# Side-chain swaps in a minibinder against a DUF5606 protein

The target was the DUF5606 domain-containing protein from Sediminibacterium sp.

Target sequence: MEYNKLISVTGMSGLFEMLSSKNDGAIVKSLEDNTTKFVSSRIHNFSHLESIEVYTIRENVNLADVFKAMDASKEALPSEKDAAAVKSYFQKVYPDMDFERVYASDMKKMVKWYGVLKANNITIELTEAPEEGE

Starting binder: GRERLARELAPLVEEAVRYRRRMDAGEPLSPAEEARLMRIFSLAKEYKRRIGAEAYAWVVYQVQRRMGGLRYISRRQWALVRRVERRLRQ

The predicted pose of the binder on its target:
Amino acid sequence: MEYNKLISVTGMSGLFEMLSSKNDGAIVKSLEDNTTKFVSSRIHNFSHLESIEVYTIRENVNLADVFKAMDASKEALPSEKDAAAVKSYFQKVYPDMDFERVYASDMKKMVKWYGVLKANNITIELTEAPEEGE
Amino acid sequence: GRERLARELAPLVEEAVRYRRRMDAGEPLSPAEEARLMRIFSLAKEYKRRIGAEAYAWVVYQVQRRMGGLRYISRRQWALVRRVERRLRQ
Repeated sequence: MEYNKLISVTGMSGLFEMLSSKNDGAIVKSLEDNTTKFVSSRIHNFSHLESIEVYTIRENVNLADVFKAMDASKEALPSEKDAAAVKSYFQKVYPDMDFERVYASDMKKMVKWYGVLKANNITIELTEAPEEGE
Repeated sequence: GRERLARELAPLVEEAVRYRRRMDAGEPLSPAEEARLMRIFSLAKEYKRRIGAEAYAWVVYQVQRRMGGLRYISRRQWALVRRVERRLRQ
């Protein structure tokens, strides 16, 4: 599974692979339990993980850079459900993060997403050029 | 023109971001709120058609940058934003 095929879905936990795109939604596969489901695009947004950015006290960085810092760190990954532990973790692992603009819910998602990436042995690699599809 | 339409679009994008944050926090939207969000998506498509993909991506980017949180933007929208940024730096 390539990093550039992973998506996040508004209001849904974890990461997904988009299997097919339709006018009114998409069929996605959960990387957590390998189940397939239809997700309506009426109120859900689909975002490619490789396109997400994280605010820092300097220039914003791609989320992939944060994940790579997590890979390089010896700090134990906290439970994503413990907001204080999650914030403390990122203060050690990525101190340049803008903790005033990156919300607790965002940091929880990053911890959850990282766990899914590691469980699925996904290599974090960005795509250099946008493609129009076929 | 285009500037006026961009100003009209910005508050719609902001409202959609607020709904997204509630959904991501596990908070359900009421049926009226869901209907409103669907209407915002429909309006946003019309604004995109009228002002073009590049200007649309720029408005979305600027609103999200102002509001904080993770910046959710498609690969294509991000490419458009970077193109605008390069032109503005010249």

Every structure and effect described here came from computational prediction, and none was measured.

## D24P

The binder with D24P was predicted to underperform the starting design, the first baseline. Its helix 1 residue Asp24 had hydrogen-bonded to the target's Gly11 backbone and formed a salt bridge with target Lys109. The variant could not be placed reliably, perhaps because proline lacks that polar group and distorts helices.

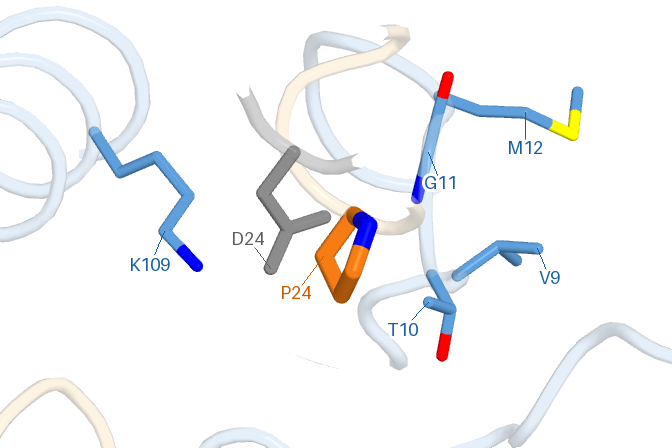
D24P laid onto the earlier pose, with the old side chain gray, the new one orange, and target residues including Gly11 and Lys109 blue. In every panel, a dashed line is a polar contact in that particular model; a bond that most other predictions lack is treated as absent in the text.

## E34V + G68I

For E34V + G68I, predicted binding was lower. Binder Glu34, in helix 2, had only grazed target Ile43, while loop residue Gly68 had brushed the target's Tyr55, Arg101 and Tyr103. No dependable complex emerged. Branched isoleucine may have strained the loop, but either swap could have been responsible.

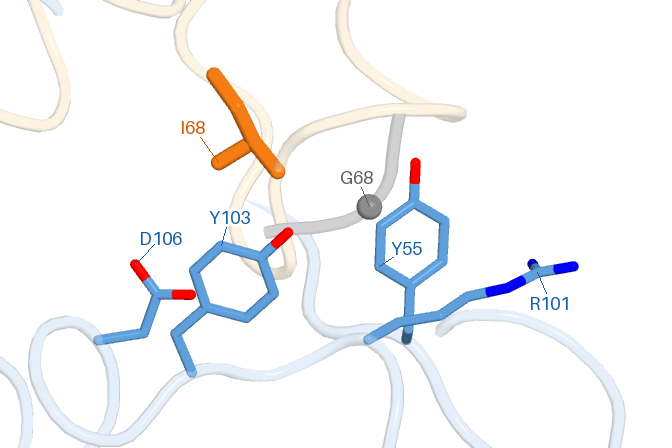
G68I beside target Tyr55, Arg101 and Tyr103.

## D24N + F41H

With D24N + F41H, modelled binding improved, and the pair entered the baseline. Binder Asn24 kept the bond to target Gly11 and replaced the Lys109 salt bridge with a hydrogen bond, while binder Tyr72 lost its own bond to that lysine. In helix 2, Phe41 had rested against target Arg42 and Ile43. His41 still met Ile43 and added a hydrogen bond to the Arg42 backbone, which a phenyl ring cannot make.

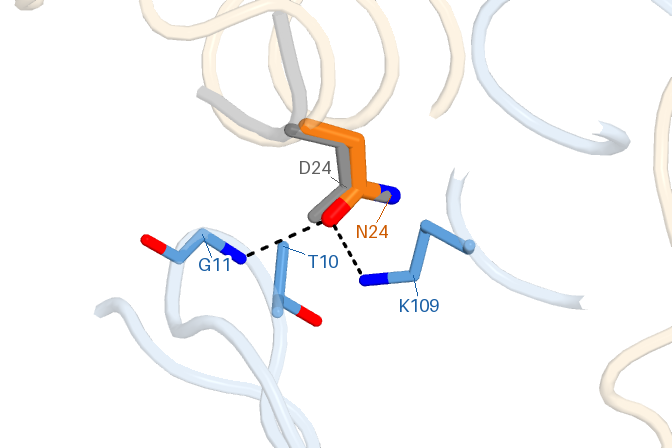
D24N beside target Thr10, Gly11 and Lys109.

## L70K

In the modelled complex, the L70K variant bound far less favorably than the baseline. Leu70, in the binder's loop, had nestled among target Ile52, Val54, Asp106, Met110 and Trp113. Burying a charge in this largely hydrophobic pocket was probably costly, and the variant found no convincing position.

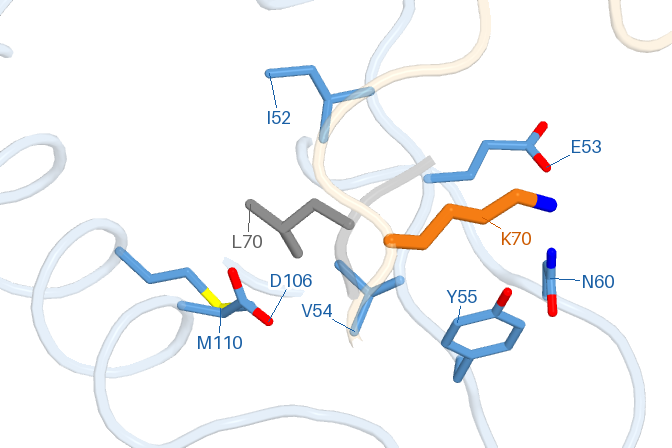
L70K among target Ile52, Val54, Asp106 and Met110.

## M23H + G69F

The binder with M23H + G69F was predicted to fall far short of the baseline. Its Met23, in helix 1, had touched target Thr10, and its loop Gly69 had bonded backbone to backbone with target Arg101. The variant's placement was uncertain. Glycine allows backbone angles that other residues resist, so phenylalanine may have reshaped the loop.

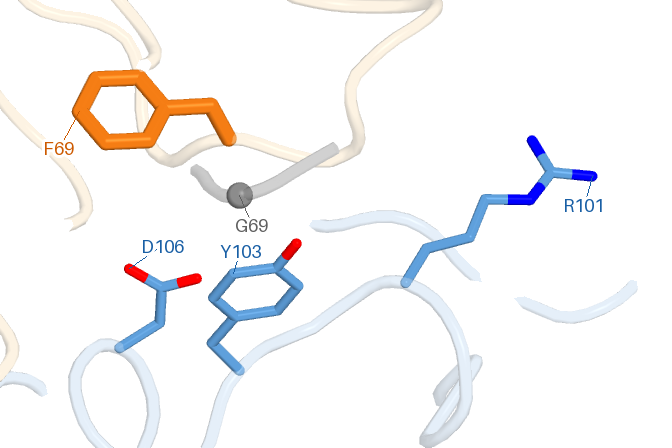
G69F near target Arg101, Tyr103 and Asp106.

## H41R + G69K

For H41R + G69K, computed binding was much lower. Binder His41 and Gly69 had bonded to the backbones of target Arg42 and Arg101, respectively, and no trustworthy arrangement remained. New positive charges near those arginines may have hurt. A second large drop involving Gly69 also suggested a need for glycine, although neither variant isolated it.

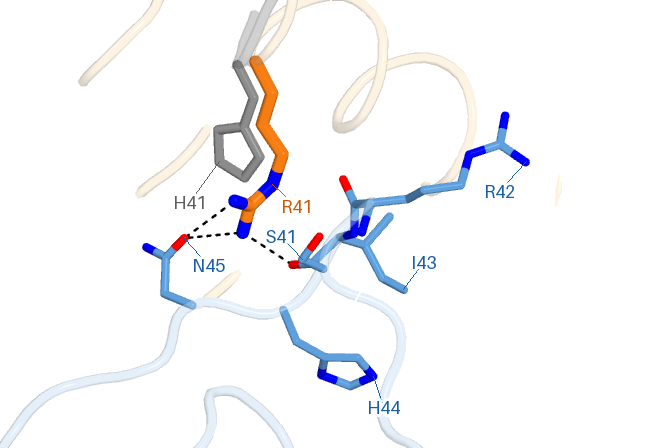
H41R beside target Ser41, Arg42 and Ile43.

## Y72F + W78F

With Y72F + W78F, predicted binding deteriorated. In the binder's loop, Phe72 preserved tyrosine's packing against target Ser47, Ile52 and Trp113. In helix 4, Phe78 hardly reached target Glu53, where the larger tryptophan had rested, and binder Arg75 lost its backbone bond to target Ser51. The loss may therefore have arisen in helix 4.

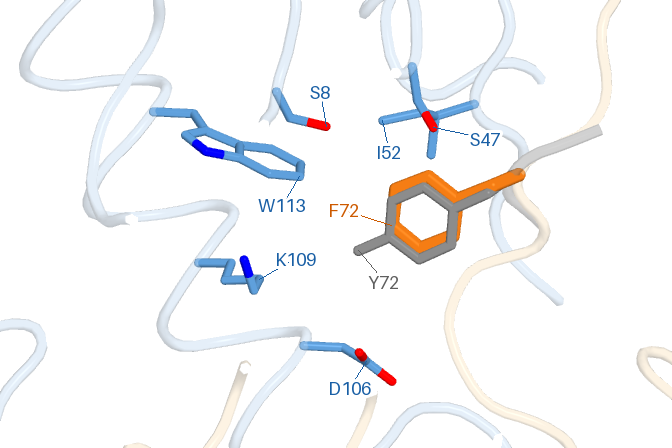
Y72F among target Ser47, Ile52, Lys109 and Trp113.

## M23S + Q64I

The M23S + Q64I variant was modelled as binding far less favorably. Binder Met23 had lain against target Thr10, and the backbone of Gln64, in helix 3, had bonded to target Tyr55. Serine offers little packing surface, but without a reliable structure the cause stayed unresolved.

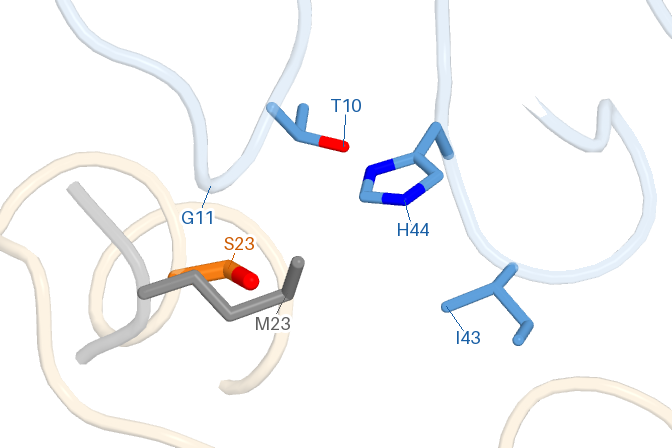
M23S near target Thr10, Gly11, Ile43 and His44.

## N24R + R82M

The binder with N24R + R82M underperformed the baseline in the prediction. Its Arg24 touched target Thr10 and bonded to target Lys109 through its backbone, but lost asparagine's bond to Gly11, perhaps because it was too long. In helix 4, Met82 gave up arginine's faint contact with target Glu53.

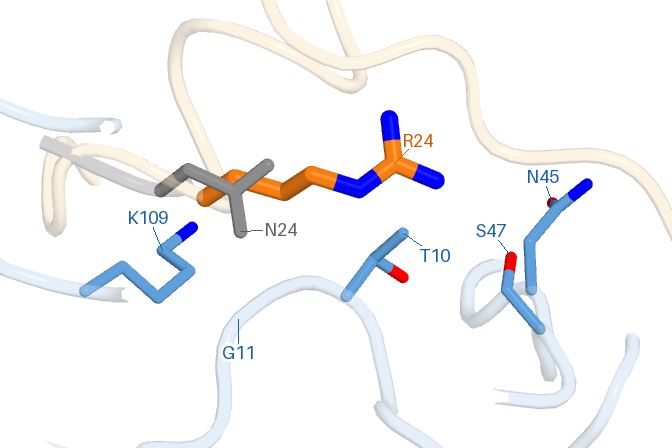
N24R beside target Thr10, Gly11 and Lys109.

## S42D

For S42D, predicted binding was higher, and the swap was carried forward. Ser42, in the binder's helix 2, had lacked a consistent partner, whereas Asp42 formed a salt bridge with the target's Arg42. This charge pairing probably drove the gain. Binder His41 also gained a hydrogen bond to the target's Ser41 backbone, and binder Tyr72 one to target Asp106.

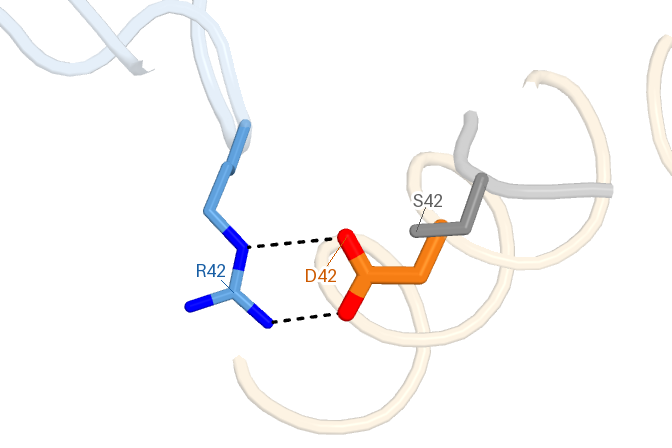
The binder's S42D beside target Arg42.

## N24D

With N24D, computed binding was essentially unchanged, so the baseline kept Asn24. Aspartate held the bond to target Gly11 and restored the salt bridge with target Lys109. A short polar side chain apparently mattered more than charge, which also hinted that F41H had supplied the gain in D24N + F41H.

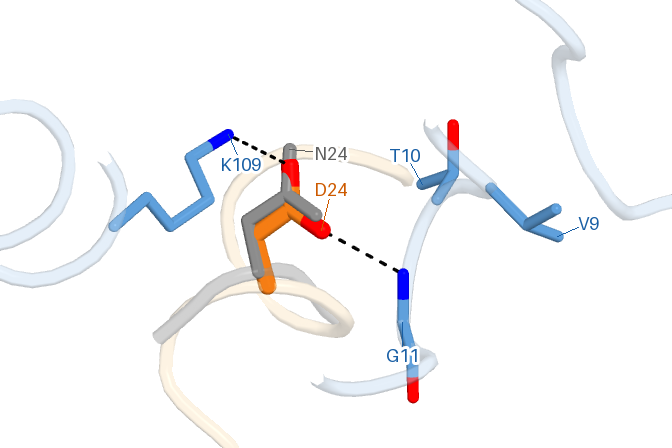
N24D near target Thr10, Gly11 and Lys109.

## N24G

In the modelled complex, the N24G variant bound much less favorably. Binder Gly24 only skimmed target Gly11, and the hydrogen bonds to that residue and target Lys109 disappeared. Farther away, binder Leu70 lost contact with target Met110. The missing bonds were a likely cause, and glycine may also have loosened helix 1.

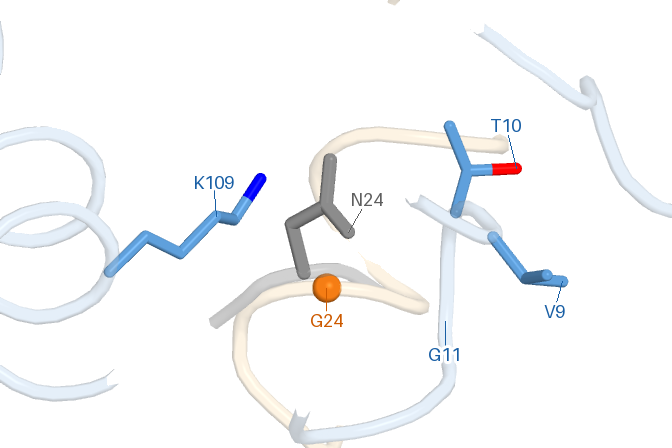
N24G beside target Gly11 and Lys109.

## N24D + R71L

The binder with N24D + R71L was predicted to outbind the baseline by a wide margin and replaced it. Its Asp24 again paired with target Lys109, but N24D alone had been neutral, pointing to R71L or the combination.

Like arginine, loop residue Leu71 bonded backbone to backbone with target Glu53 and leaned on Glu53 and Tyr55, so these contacts did not explain the large gain. Leucine may have provided similar packing with less flexibility to surrender.

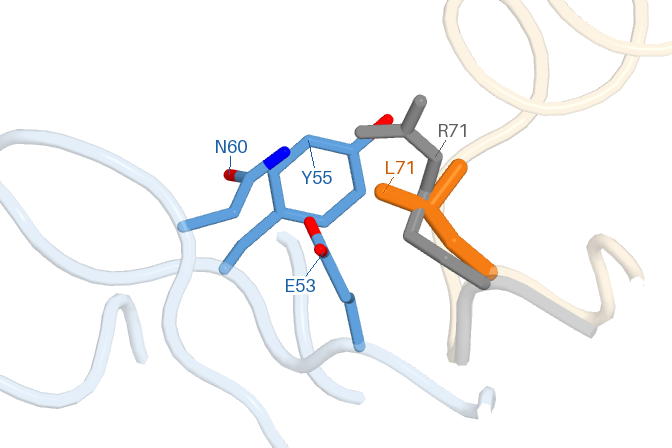
R71L beside target Glu53, Tyr55 and Asn60.

## I73S

For I73S, modelled binding was lower. The backbone of binder Ile73 had bonded to target Ser51, whereas Ser73 paired with the target's His48 backbone. In the binder's helix 4, Trp78 lost its bond to target Ser51 and Arg82 its salt bridge with target Glu53. The small residue seemingly let the loop and helix shift into a poorer fit, despite some new contacts.

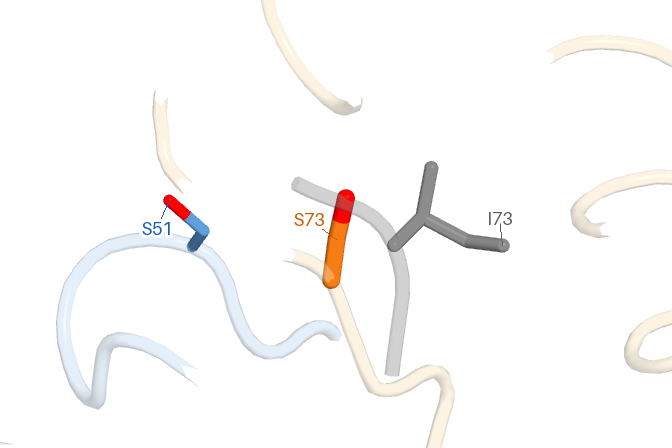
I73S near target Ser51.

## R20S

With R20S, predicted binding held roughly steady, and the swap was not kept. Arg20, in the binder's helix 1, had touched target Thr10 and Asn45, while serine reached only Thr10. The long, charged side chain appeared dispensable.

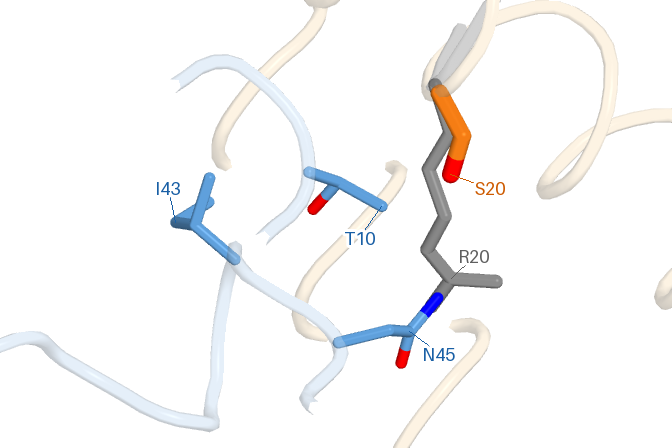
R20S near target Thr10, Ile43 and Asn45.

## R21I + G68Y

The R21I + G68Y variant bound less favorably in the computed complex. Ile21, in the binder's helix 1, retained arginine's contact with target Tyr103. The backbone of binder Tyr68 bonded to target Arg101, but neighboring Gly69 lost its own bond there, suggesting that the loop had rearranged at a cost.

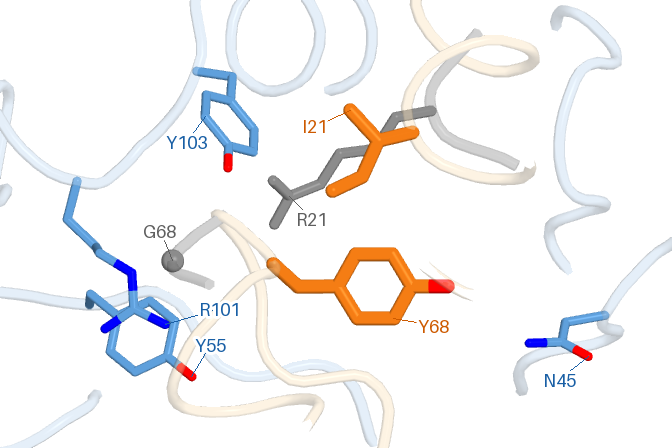
G68Y and R21I with target Asn45, Tyr55, Arg101 and Tyr103.

## E34M + H41Y

The binder with E34M + H41Y was predicted to trail the baseline. Its Met34 scarcely met target Ile43, against which Glu34 had packed. Its Tyr41 lay against target Arg42 and Ile43 but lacked histidine's bond to the Ser41 backbone. This resembled the original Phe41 and fitted a preference for histidine, although the swaps were not separated.

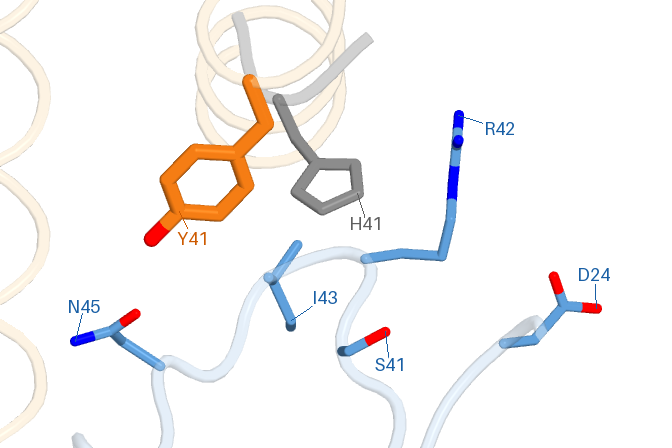
H41Y beside target Ser41, Arg42 and Ile43.

## R20P

For R20P, computed binding was lower. Binder Pro20 kept contact with target Thr10 and lost Asn45, just as the tolerated serine had. The penalty therefore probably came from proline disturbing helix 1, where Met23 and Asp24 also slipped off Thr10, though they had done so with serine too.

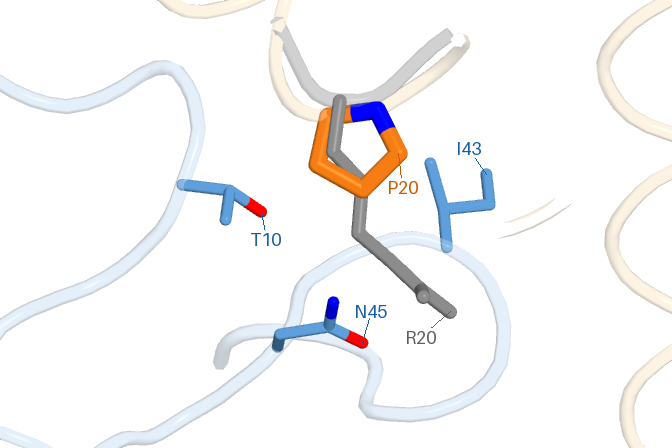
R20P near target Thr10, Ile43 and Asn45.

## R65D + I73L

With R65D + I73L, predicted binding improved, and both swaps were kept. Arg65, in the binder's helix 3, had bonded to target Tyr55 and Arg101 only through its backbone. Asp65 used its side chain to hydrogen-bond to Tyr55 and form a salt bridge with Arg101, while binder Leu73 preserved isoleucine's backbone bond to target Ser51. Charge reversal offered a plausible explanation, but neither swap was tested alone.

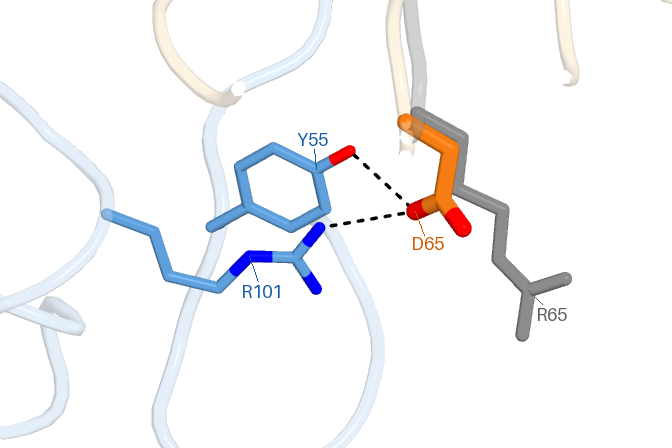
R65D beside target Tyr55 and Arg101.

## F41H + S42D + R65D + R71L + I73L

This last variant ranked highest overall, with predicted binding far better than at the start. Binder position 24 had returned to its original aspartate.

Final binder: GRERLARELAPLVEEAVRYRRRMDAGEPLSPAEEARLMRIHDLAKEYKRRIGAEAYAWVVYQVQDRMGGLLYLSRRQWALVRRVERRLRQ

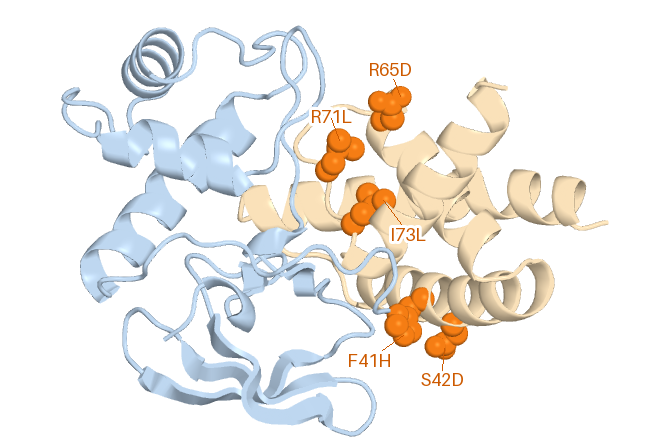
The final complex, with the target pale blue, the binder pale orange, and side chains that differ from the start as orange spheres.

## What this target wanted from a binder

The predictions favored a binder loop with hydrophobic Leu70 in the target's pocket around Ile52, Met110 and Trp113. Beside it, they preferred leucine at 71, against target Glu53 and Tyr55, and a bulky aliphatic residue at 73. They also supported keeping binder Gly68, Gly69, Met23 and Trp78, although these were changed only in paired swaps.

On the helices, the favored designs matched nearby polar groups: aspartate or asparagine at 24 for target Gly11 and Lys109, histidine at 41 for the target backbone, and aspartates at 42 and 65 facing target Arg42 and Arg101. The predictions argued against lysine at 70, serine at 73, glycine at 24, prolines in helix 1 and large replacements for the loop glycines.